The target is an HTH merR-type domain-containing protein from Hyphomicrobiales.

Target sequence: MSAADASPLVLSRDEAGEFLLPADMLAARFGWPTQTLRDYMRRGLVASRVERGEGEDAGRWRLSVRCGNRRWQAVVEADGTVGTQHVEVLSAGAPKPSR

Starting nanobody: QVQLVESGGGLVQPGGSLRLSCVASGFKDLFSGSGAMGWFRQAPGKEREGLSRISLGSGTTTSYSDSVKGRFTISRDNAKNTVYLQMNSLKPEDTAVYYCARRLSGGGGPGIYIYWGQGTQVTVSS

A model of the two together, with the target as the first chain:
């Protein structure tokens, strides 16, 4: 799947509501070859979080995938369309969570 | 190069059987630890459909969508870093590209599958 075919990005969901995320897209967002993402997955260093939007964000989801010192986050609309997304680099001794 | 490689697709008559394999090439132990592996399919013009899931690590938990329950069986061989999908009693409606994917461990709510975009074609036609 080439990146030239990926605009706009719409994530699929299965019948249980699980999100499907292309590995090559995620690795590219981290600035890595796909092999690097795979290595982190093998080592158990990849974690995810899926958060349901509330209030004015009802119907939206925030997806996060942390891989080593990097975290990809995206807001996904009810129809699966990826809105904003970004990657941040986390430092050792990461800042305290807000609140 | 490390990747998940699906194989075992092909052309088969209705009522036939195929066995799909998903092999992690490159590094041992890709399937060790927590989480799950799953099989998905996508027919032309349709959304991807989750089919089956198998837990990783010790202990084995499987689940199936209603569309394939009773006909498909997911299994794994950790020594070979391979997940299988045995497909029996195939119907023309099973025609699709089949993908395997790794489910990430994470906090509450639905989870995230990571897939590689290759897949293997299954065509069920007389």
């Amino acid at each position: 799947m080439s990146a030239a075919d990926a605009s706009p990005l719409v994530l699929s969901r299965d019948e249980a509501g699980e999100f499907l995320l292309p590995a090559d897209m995620l690795a590219a967002r981290f600035g890595w070859p796909t092999q690097t993402l795979r290595d982190y997955m093998r080592r158990g260093l990849v974690a995810s979080r899926v958060e349901r939007g509330e209030g004015e964000d009802a119907g939206r989801w925030r997806l996060s995938v942390r891989c080593g010192n990097r975290r990809w986050q995206a807001v996904v609309e009810a129809d699966g369309t990826v809105g904003t997304q970004h990657v941040e680099v986390l430092s050792a001794g990461a800042p305290k969570p807000s609140r | 190069q490390v990747q998940l490689v699906e194989s075992g697709g092909g052309l088969v008559q209705p009522g036939g059987s195929l066995r799909l394999s998903c092999v992690a090439s490159g590094f041992k132990d890709l399937f060790s630890g927590s989480g799950a592996m799953g099989w998905f399919r996508q027919a032309p013009g349709k959304e991807r459909e989750g089919l089956s899931r198998i837990s990783l690590g010790s202990g084995t938990t499987t689940s199936y969508s209603d569309s394939v329950k009773g006909r498909f069986t997911i299994s794994r061989d950790n020594a070979k870093n391979t997940v299988y999908l045995q497909m029996n009693s195939l119907k023309p409606e099973d025609t699709a590209v089949y993908y395997c994917a790794r489910r990430l461990s994470g906090g509450g709510g639905p989870g995230i599958y990571i897939y590689w975009g290759q897949g293997t074609q299954v065509t069920v036609s007389s």

All structures and effects described here come from computer predictions, not measurements.

Q: Predicted gain, loss or no change from aspartate in place of the nanobody's Leu104 and leucine in place of Ile114?

A: Loss, so the starting design remains the reference. Leu104 lies against target Met41, Val46, Ser48 and Val65, a mostly oily patch that probably disfavors a charge. Asp104 hardly reaches the target, Leu114 trades target Ala23 and Met41 for Val65, and the nanobody shifts.

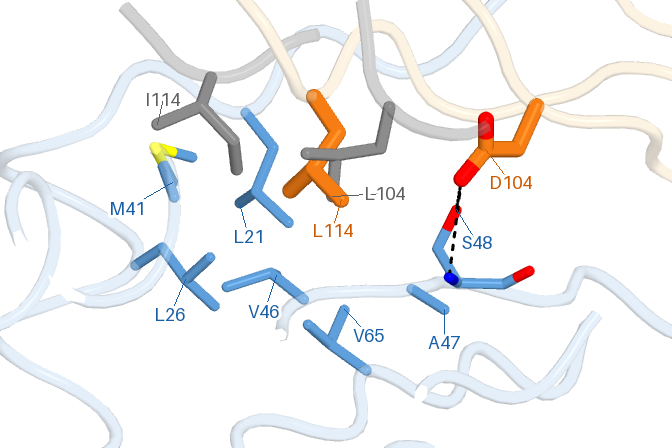
Leu114 and Asp104 (orange) replace the old side chains (gray), with target Leu21, Met41 and Val65 in blue. The close-ups each come from a single predicted structure, whose polar contacts are dashed; only those that persist from model to model count as bonds in the text.

Q: Briefly, what is the expected effect of lysine in place of Arg103, threonine in place of Ser105 and lysine in place of Pro110?

A: Essentially none, so the reference stays. Lys103 preserves the salt bridge to target Glu18. Thr105 loses the hydrogen bonds to target Ser48, while Lys110 still covers target Val50 and Trp61.

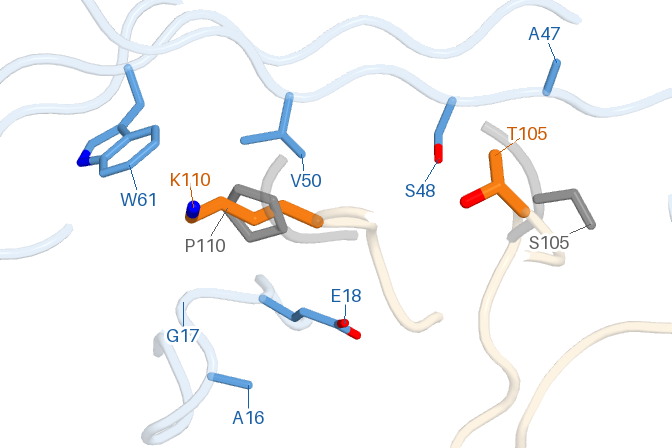
The Lys110 and Thr105 swaps, with target Ser48, Val50 and Trp61.

Q: Which is predicted to bind more tightly, the reference or a candidate with arginine in place of both Gly111 and Tyr113?

A: The reference, by far. Both original residues form backbone hydrogen bonds with target Phe19, and Tyr113 also with target Leu21. Two long, charged side chains may disrupt this pairing, but the candidate cannot be placed reliably.

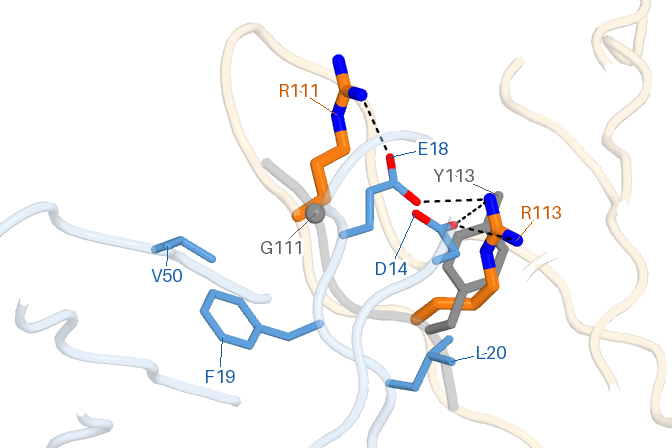
The Arg111 and Arg113 swaps, with target Glu18, Phe19 and Leu20.

Q: Does isoleucine in place of Leu30, with alanine in place of Leu104, bring a predicted gain, loss or no change?

A: Loss. Ile30 only grazes target Arg42, and Ala104 reaches only target Val46. Packing given up with nothing in return is the likely cost.

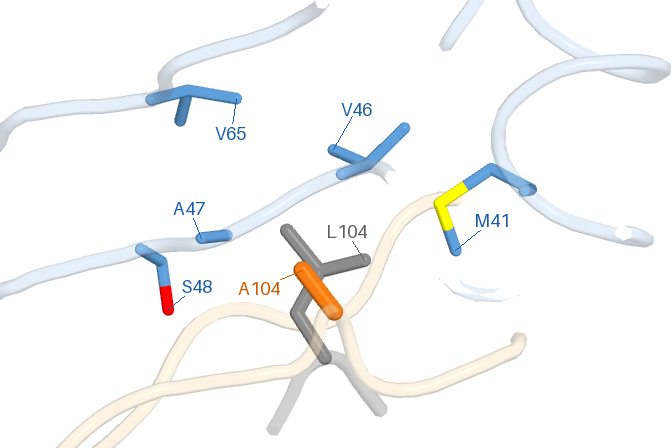
The Ala104 swap, with target Met41, Val46 and Val65.

Q: How is binding expected to respond to threonine in place of Asp29 and serine in place of Arg53?

A: It is expected to weaken. Position 29 contributes little contact either way, so the probable cause is losing Arg53's salt bridge to target Glu18, which short, neutral serine cannot replace.

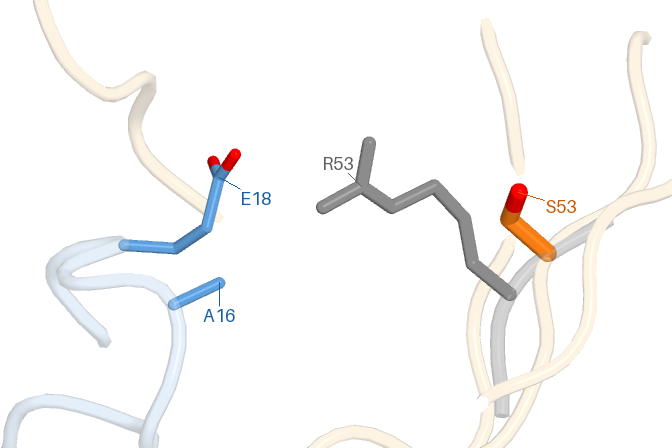
The Ser53 swap, with target Ala16 and Glu18.

Q: With lysine in place of Phe27 and valine in place of Tyr115, is the candidate or the reference predicted to bind better?

A: Neither. Val115 loses packing against target Leu21 and Pro22 but keeps the backbone hydrogen bonds to target Leu21 and Ala23, suggesting that the backbone matters more than the ring. Lys27 has no lasting contact.

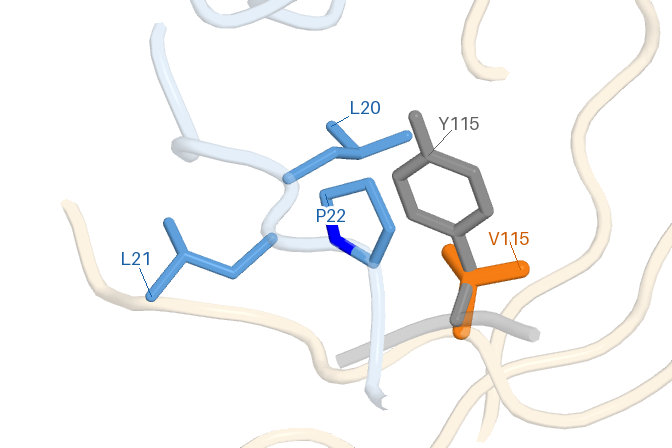
The Val115 swap, with target Leu20, Leu21 and Pro22.

Q: Computed gain, loss or no change from lysine in place of Phe27 and tyrosine in place of Leu104?

A: No real change. Tyr104 still rests on target Met41 and Val46, and its backbone hydrogen-bonds to target Ser48, perhaps offsetting contacts lost elsewhere in the nanobody's CDR3 loop.

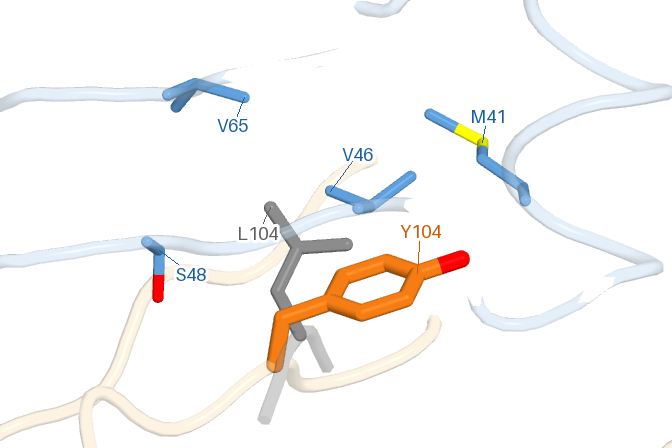
The Tyr104 swap, with target Met41, Val46 and Ser48.

Q: What effect is expected from glutamate in place of Asp29 and phenylalanine in place of Ile112?

A: Much weaker predicted binding, with no dependable placement. Asp29 has no stable contact, whereas Ile112 nestles among target Leu21, Ser48, Val50 and Leu63, where a rigid ring is probably too bulky.

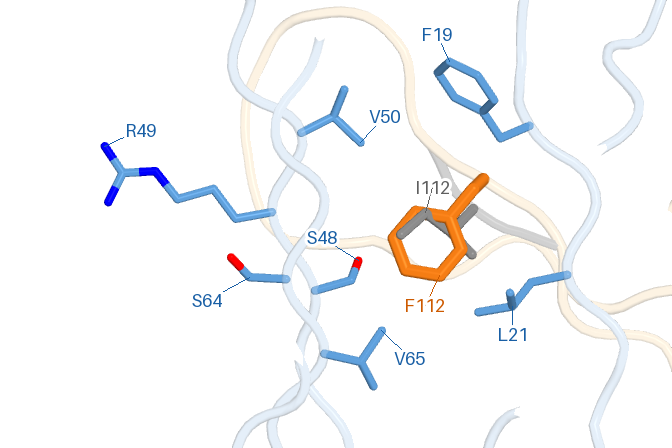
The Phe112 swap, with target Leu21, Ser48 and Val50.

Q: Compare the reference with a candidate carrying isoleucine in place of Leu104 and arginine in place of Gly107: which has tighter modelled binding?

A: They look equivalent, and the reference stays. Ile104, similarly sized and oily, touches the same target residues as leucine. Arg107 adds a backbone hydrogen bond to target Ser48 without evident benefit.

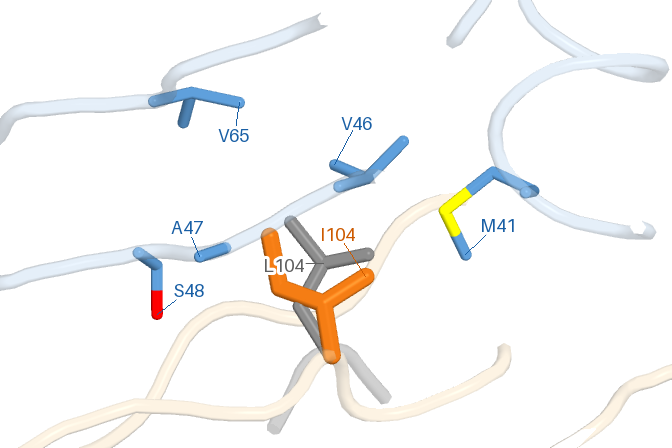
The Ile104 swap, with target Met41, Val46 and Val65.

Q: Predicted gain, loss or no change from tyrosine in place of Ile112 and leucine in place of Tyr115?

A: A large loss, and no trustworthy bound arrangement. Since position 115 tolerates valine, the likelier cause is the ring at 112 crowding the space beside target Val50 and Leu63.

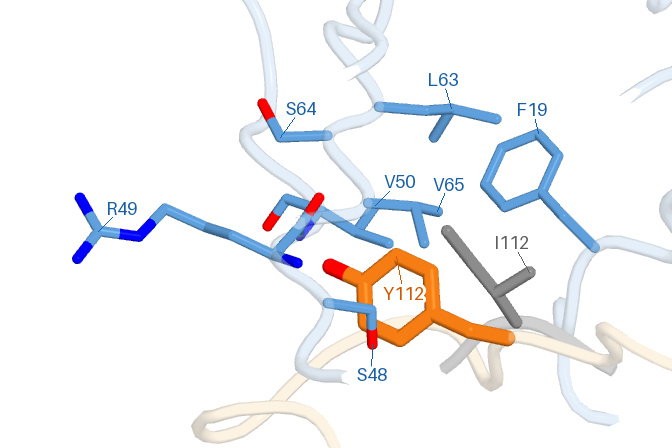
The Tyr112 swap overlaid on the reference pose, with target Val50 and Leu63.

Q: In short, what should we expect from histidine in place of Lys28 and valine in place of Ile114?

A: Weaker predicted binding. The shorter Val114 keeps target Ala23 and Met41 but no longer reaches target Leu21. That probably matters more than losing Lys28's glancing contact with target Arg42.

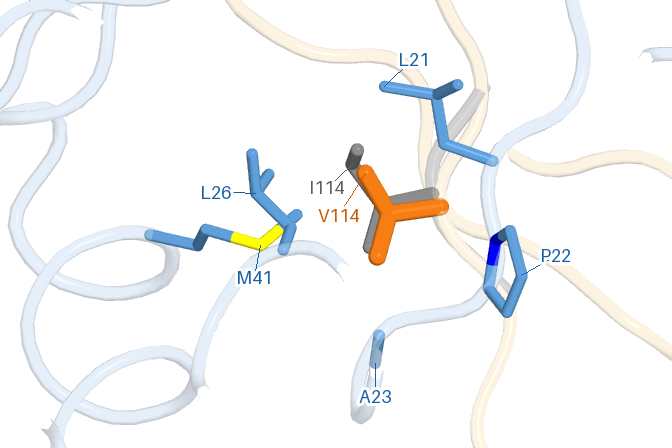
The Val114 swap, with target Leu21, Ala23 and Met41.

Q: Which is predicted to hold tighter, the reference or a candidate with serine in place of Pro110 and tyrosine in place of Ile112?

A: The reference, by a wide margin. Ser110 gives up proline's packing against target Val50 and Trp61. The nanobody shifts, perhaps to accommodate Tyr112, which now meets target Leu26, Met41 and Val46. Its Arg53 bridges to target Glu15 instead of Glu18.

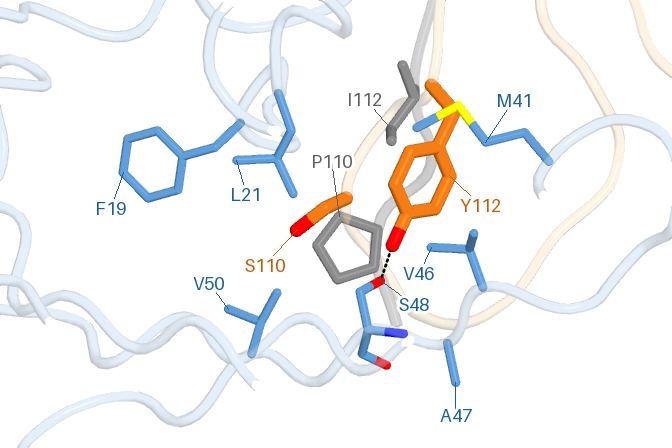
The Tyr112 and Ser110 swaps, with the old binder overlaid on the new pose beside target Leu21, Met41 and Val50.

Q: Modelled gain, loss or no change from asparagine in place of Gly106 and leucine in place of Ile114?

A: Gain, and both swaps enter the reference. Leu114 keeps target Leu21 and exchanges target Ala23 and Met41 for Leu26, while Asn106 has no lasting contact. Leucine's branching may fit better, which would implicate Asp104 in the first candidate's loss, though neither swap is tested alone.

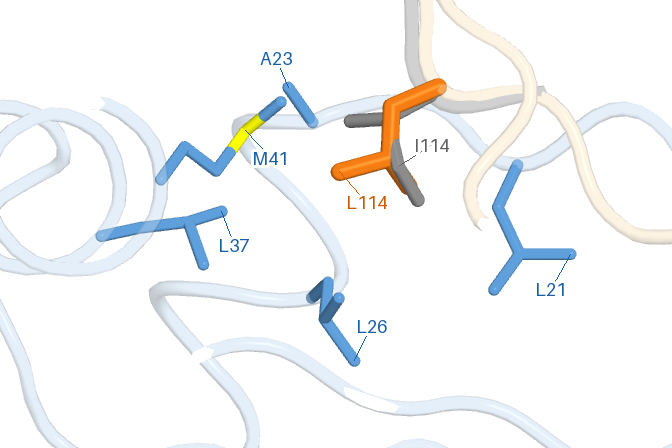
The Leu114 swap, with target Leu21, Leu26 and Met41.

Q: What is the expected effect of tyrosine in place of Pro110 and tryptophan in place of Tyr113?

A: They are expected to enhance binding, and both carry forward. Tyr110 spreads across target Ala16, Gly17, Glu18, Val50 and Trp61. Trp113 retains the backbone pairing and adds a hydrogen bond to target Glu18. Either the broader packing or the added bond could help.

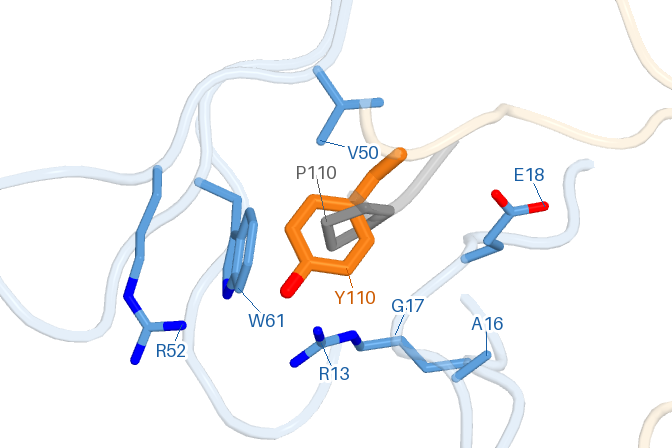
The Tyr110 swap, with target Glu18, Val50 and Trp61.

Q: With phenylalanine in place of Tyr110 and isoleucine in place of Trp113, does the candidate or the reference have stronger predicted binding?

A: The reference, by far. Phe110 keeps much of tyrosine's packing, while Ile113 cannot donate tryptophan's hydrogen bond to target Glu18. Losing the indole ring seems the likelier cause, although tyrosine's hydroxyl may also count.

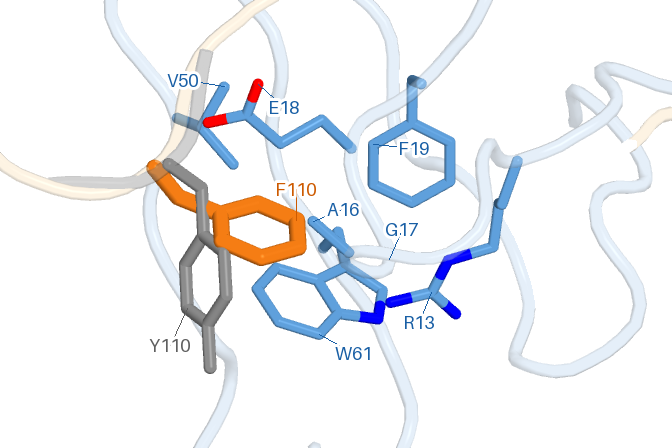
The Phe110 swap, with target Phe19, Val50 and Trp61.

Q: Predicted gain, loss or no change from leucine in place of both Gly26 and Tyr110, plus aspartate in place of Ile112?

A: A large loss, with no reliable pose to inspect. Asp112 would bury a charge among target Leu21, Val50 and Leu63, a plausible penalty that removing the ring at 110 may compound.

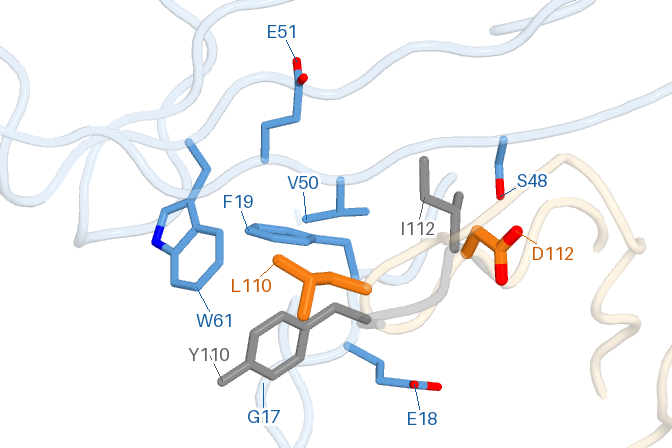
The Leu110 and Asp112 swaps overlaid on the reference pose, with target Val50 and Trp61.

Q: How is binding expected to change with serine in place of Gly35, glycine in place of Leu104 and leucine in place of Ile112?

A: It is expected to strengthen, and all three join the reference. Leu112 sits against target Phe19, Leu21 and Val50. Gly104 gives up side-chain packing but hydrogen-bonds through its backbone to target Ser48, and Ser35 makes no stable contact. The nanobody shifts, and its framework gains contacts with target Met41 and Pro22 and a hydrogen bond to target Ser12, while losing others. This resettling may explain why glycine is tolerated here when the Ala104 candidate fares worse.

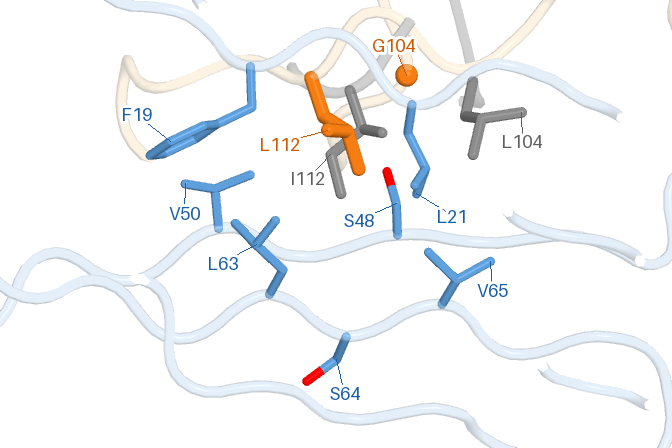
The Leu112 and Gly104 swaps, with target Phe19, Leu21, Ser48 and Val50.

Q: Which has tighter computed binding, the reference or a candidate with lysine in place of Arg53 and methionine in place of Trp113?

A: The reference, by a large margin. Lys53 keeps the salt bridges to target Asp14 and Glu18. Met113 loses the hydrogen bond that tryptophan now makes to target Asp14, and the nanobody's Gly111 loses its bond to target Glu18. Suspicion again falls on the missing indole.

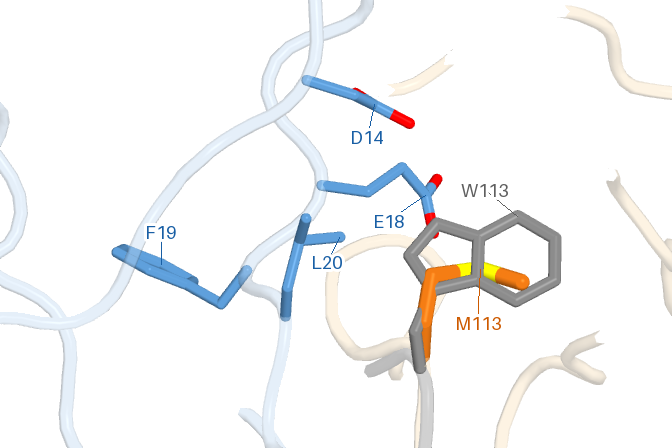
The Met113 swap, with target Asp14, Glu18 and Leu20.

The best design carries Ser35, Gly104, Asn106, Tyr110, Leu112, Trp113 and Leu114, numbered sequentially along the chain, and is predicted to bind far better than the start.

Its sequence: QVQLVESGGGLVQPGGSLRLSCVASGFKDLFSGSSAMGWFRQAPGKEREGLSRISLGSGTTTSYSDSVKGRFTISRDNAKNTVYLQMNSLKPEDTAVYYCARRGSNGGGYGLWLYWGQGTQVTVSS

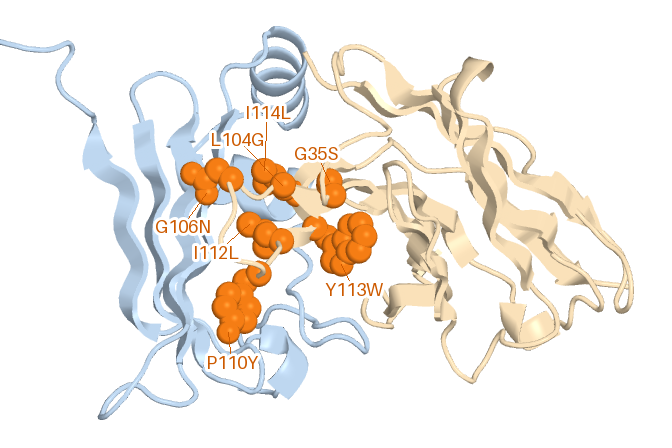
The final complex, with the target pale blue, the binder pale orange and changed side chains as orange spheres.

The predictions favor an interface carried by nanobody positions 110 to 116, with backbone pairing to target Phe19 and Leu21. They favor tyrosine at 110 over target Val50 and Trp61, leucine or isoleucine at 112, tryptophan at 113 beside target Asp14 and Glu18, and leucine at 114 against an oily surface. Positive side chains at nanobody positions 53 and 103 complement the target's acidic loop. Position 104 accepts leucine, isoleucine or tyrosine, or glycine in the shifted pose.

The predictions disfavor rings at 112, aspartate at 104 or 112, valine at 114, and losing either the charge at 53 or the aromatic side chain at 113. Because every candidate combines swaps, each of these preferences is an inference.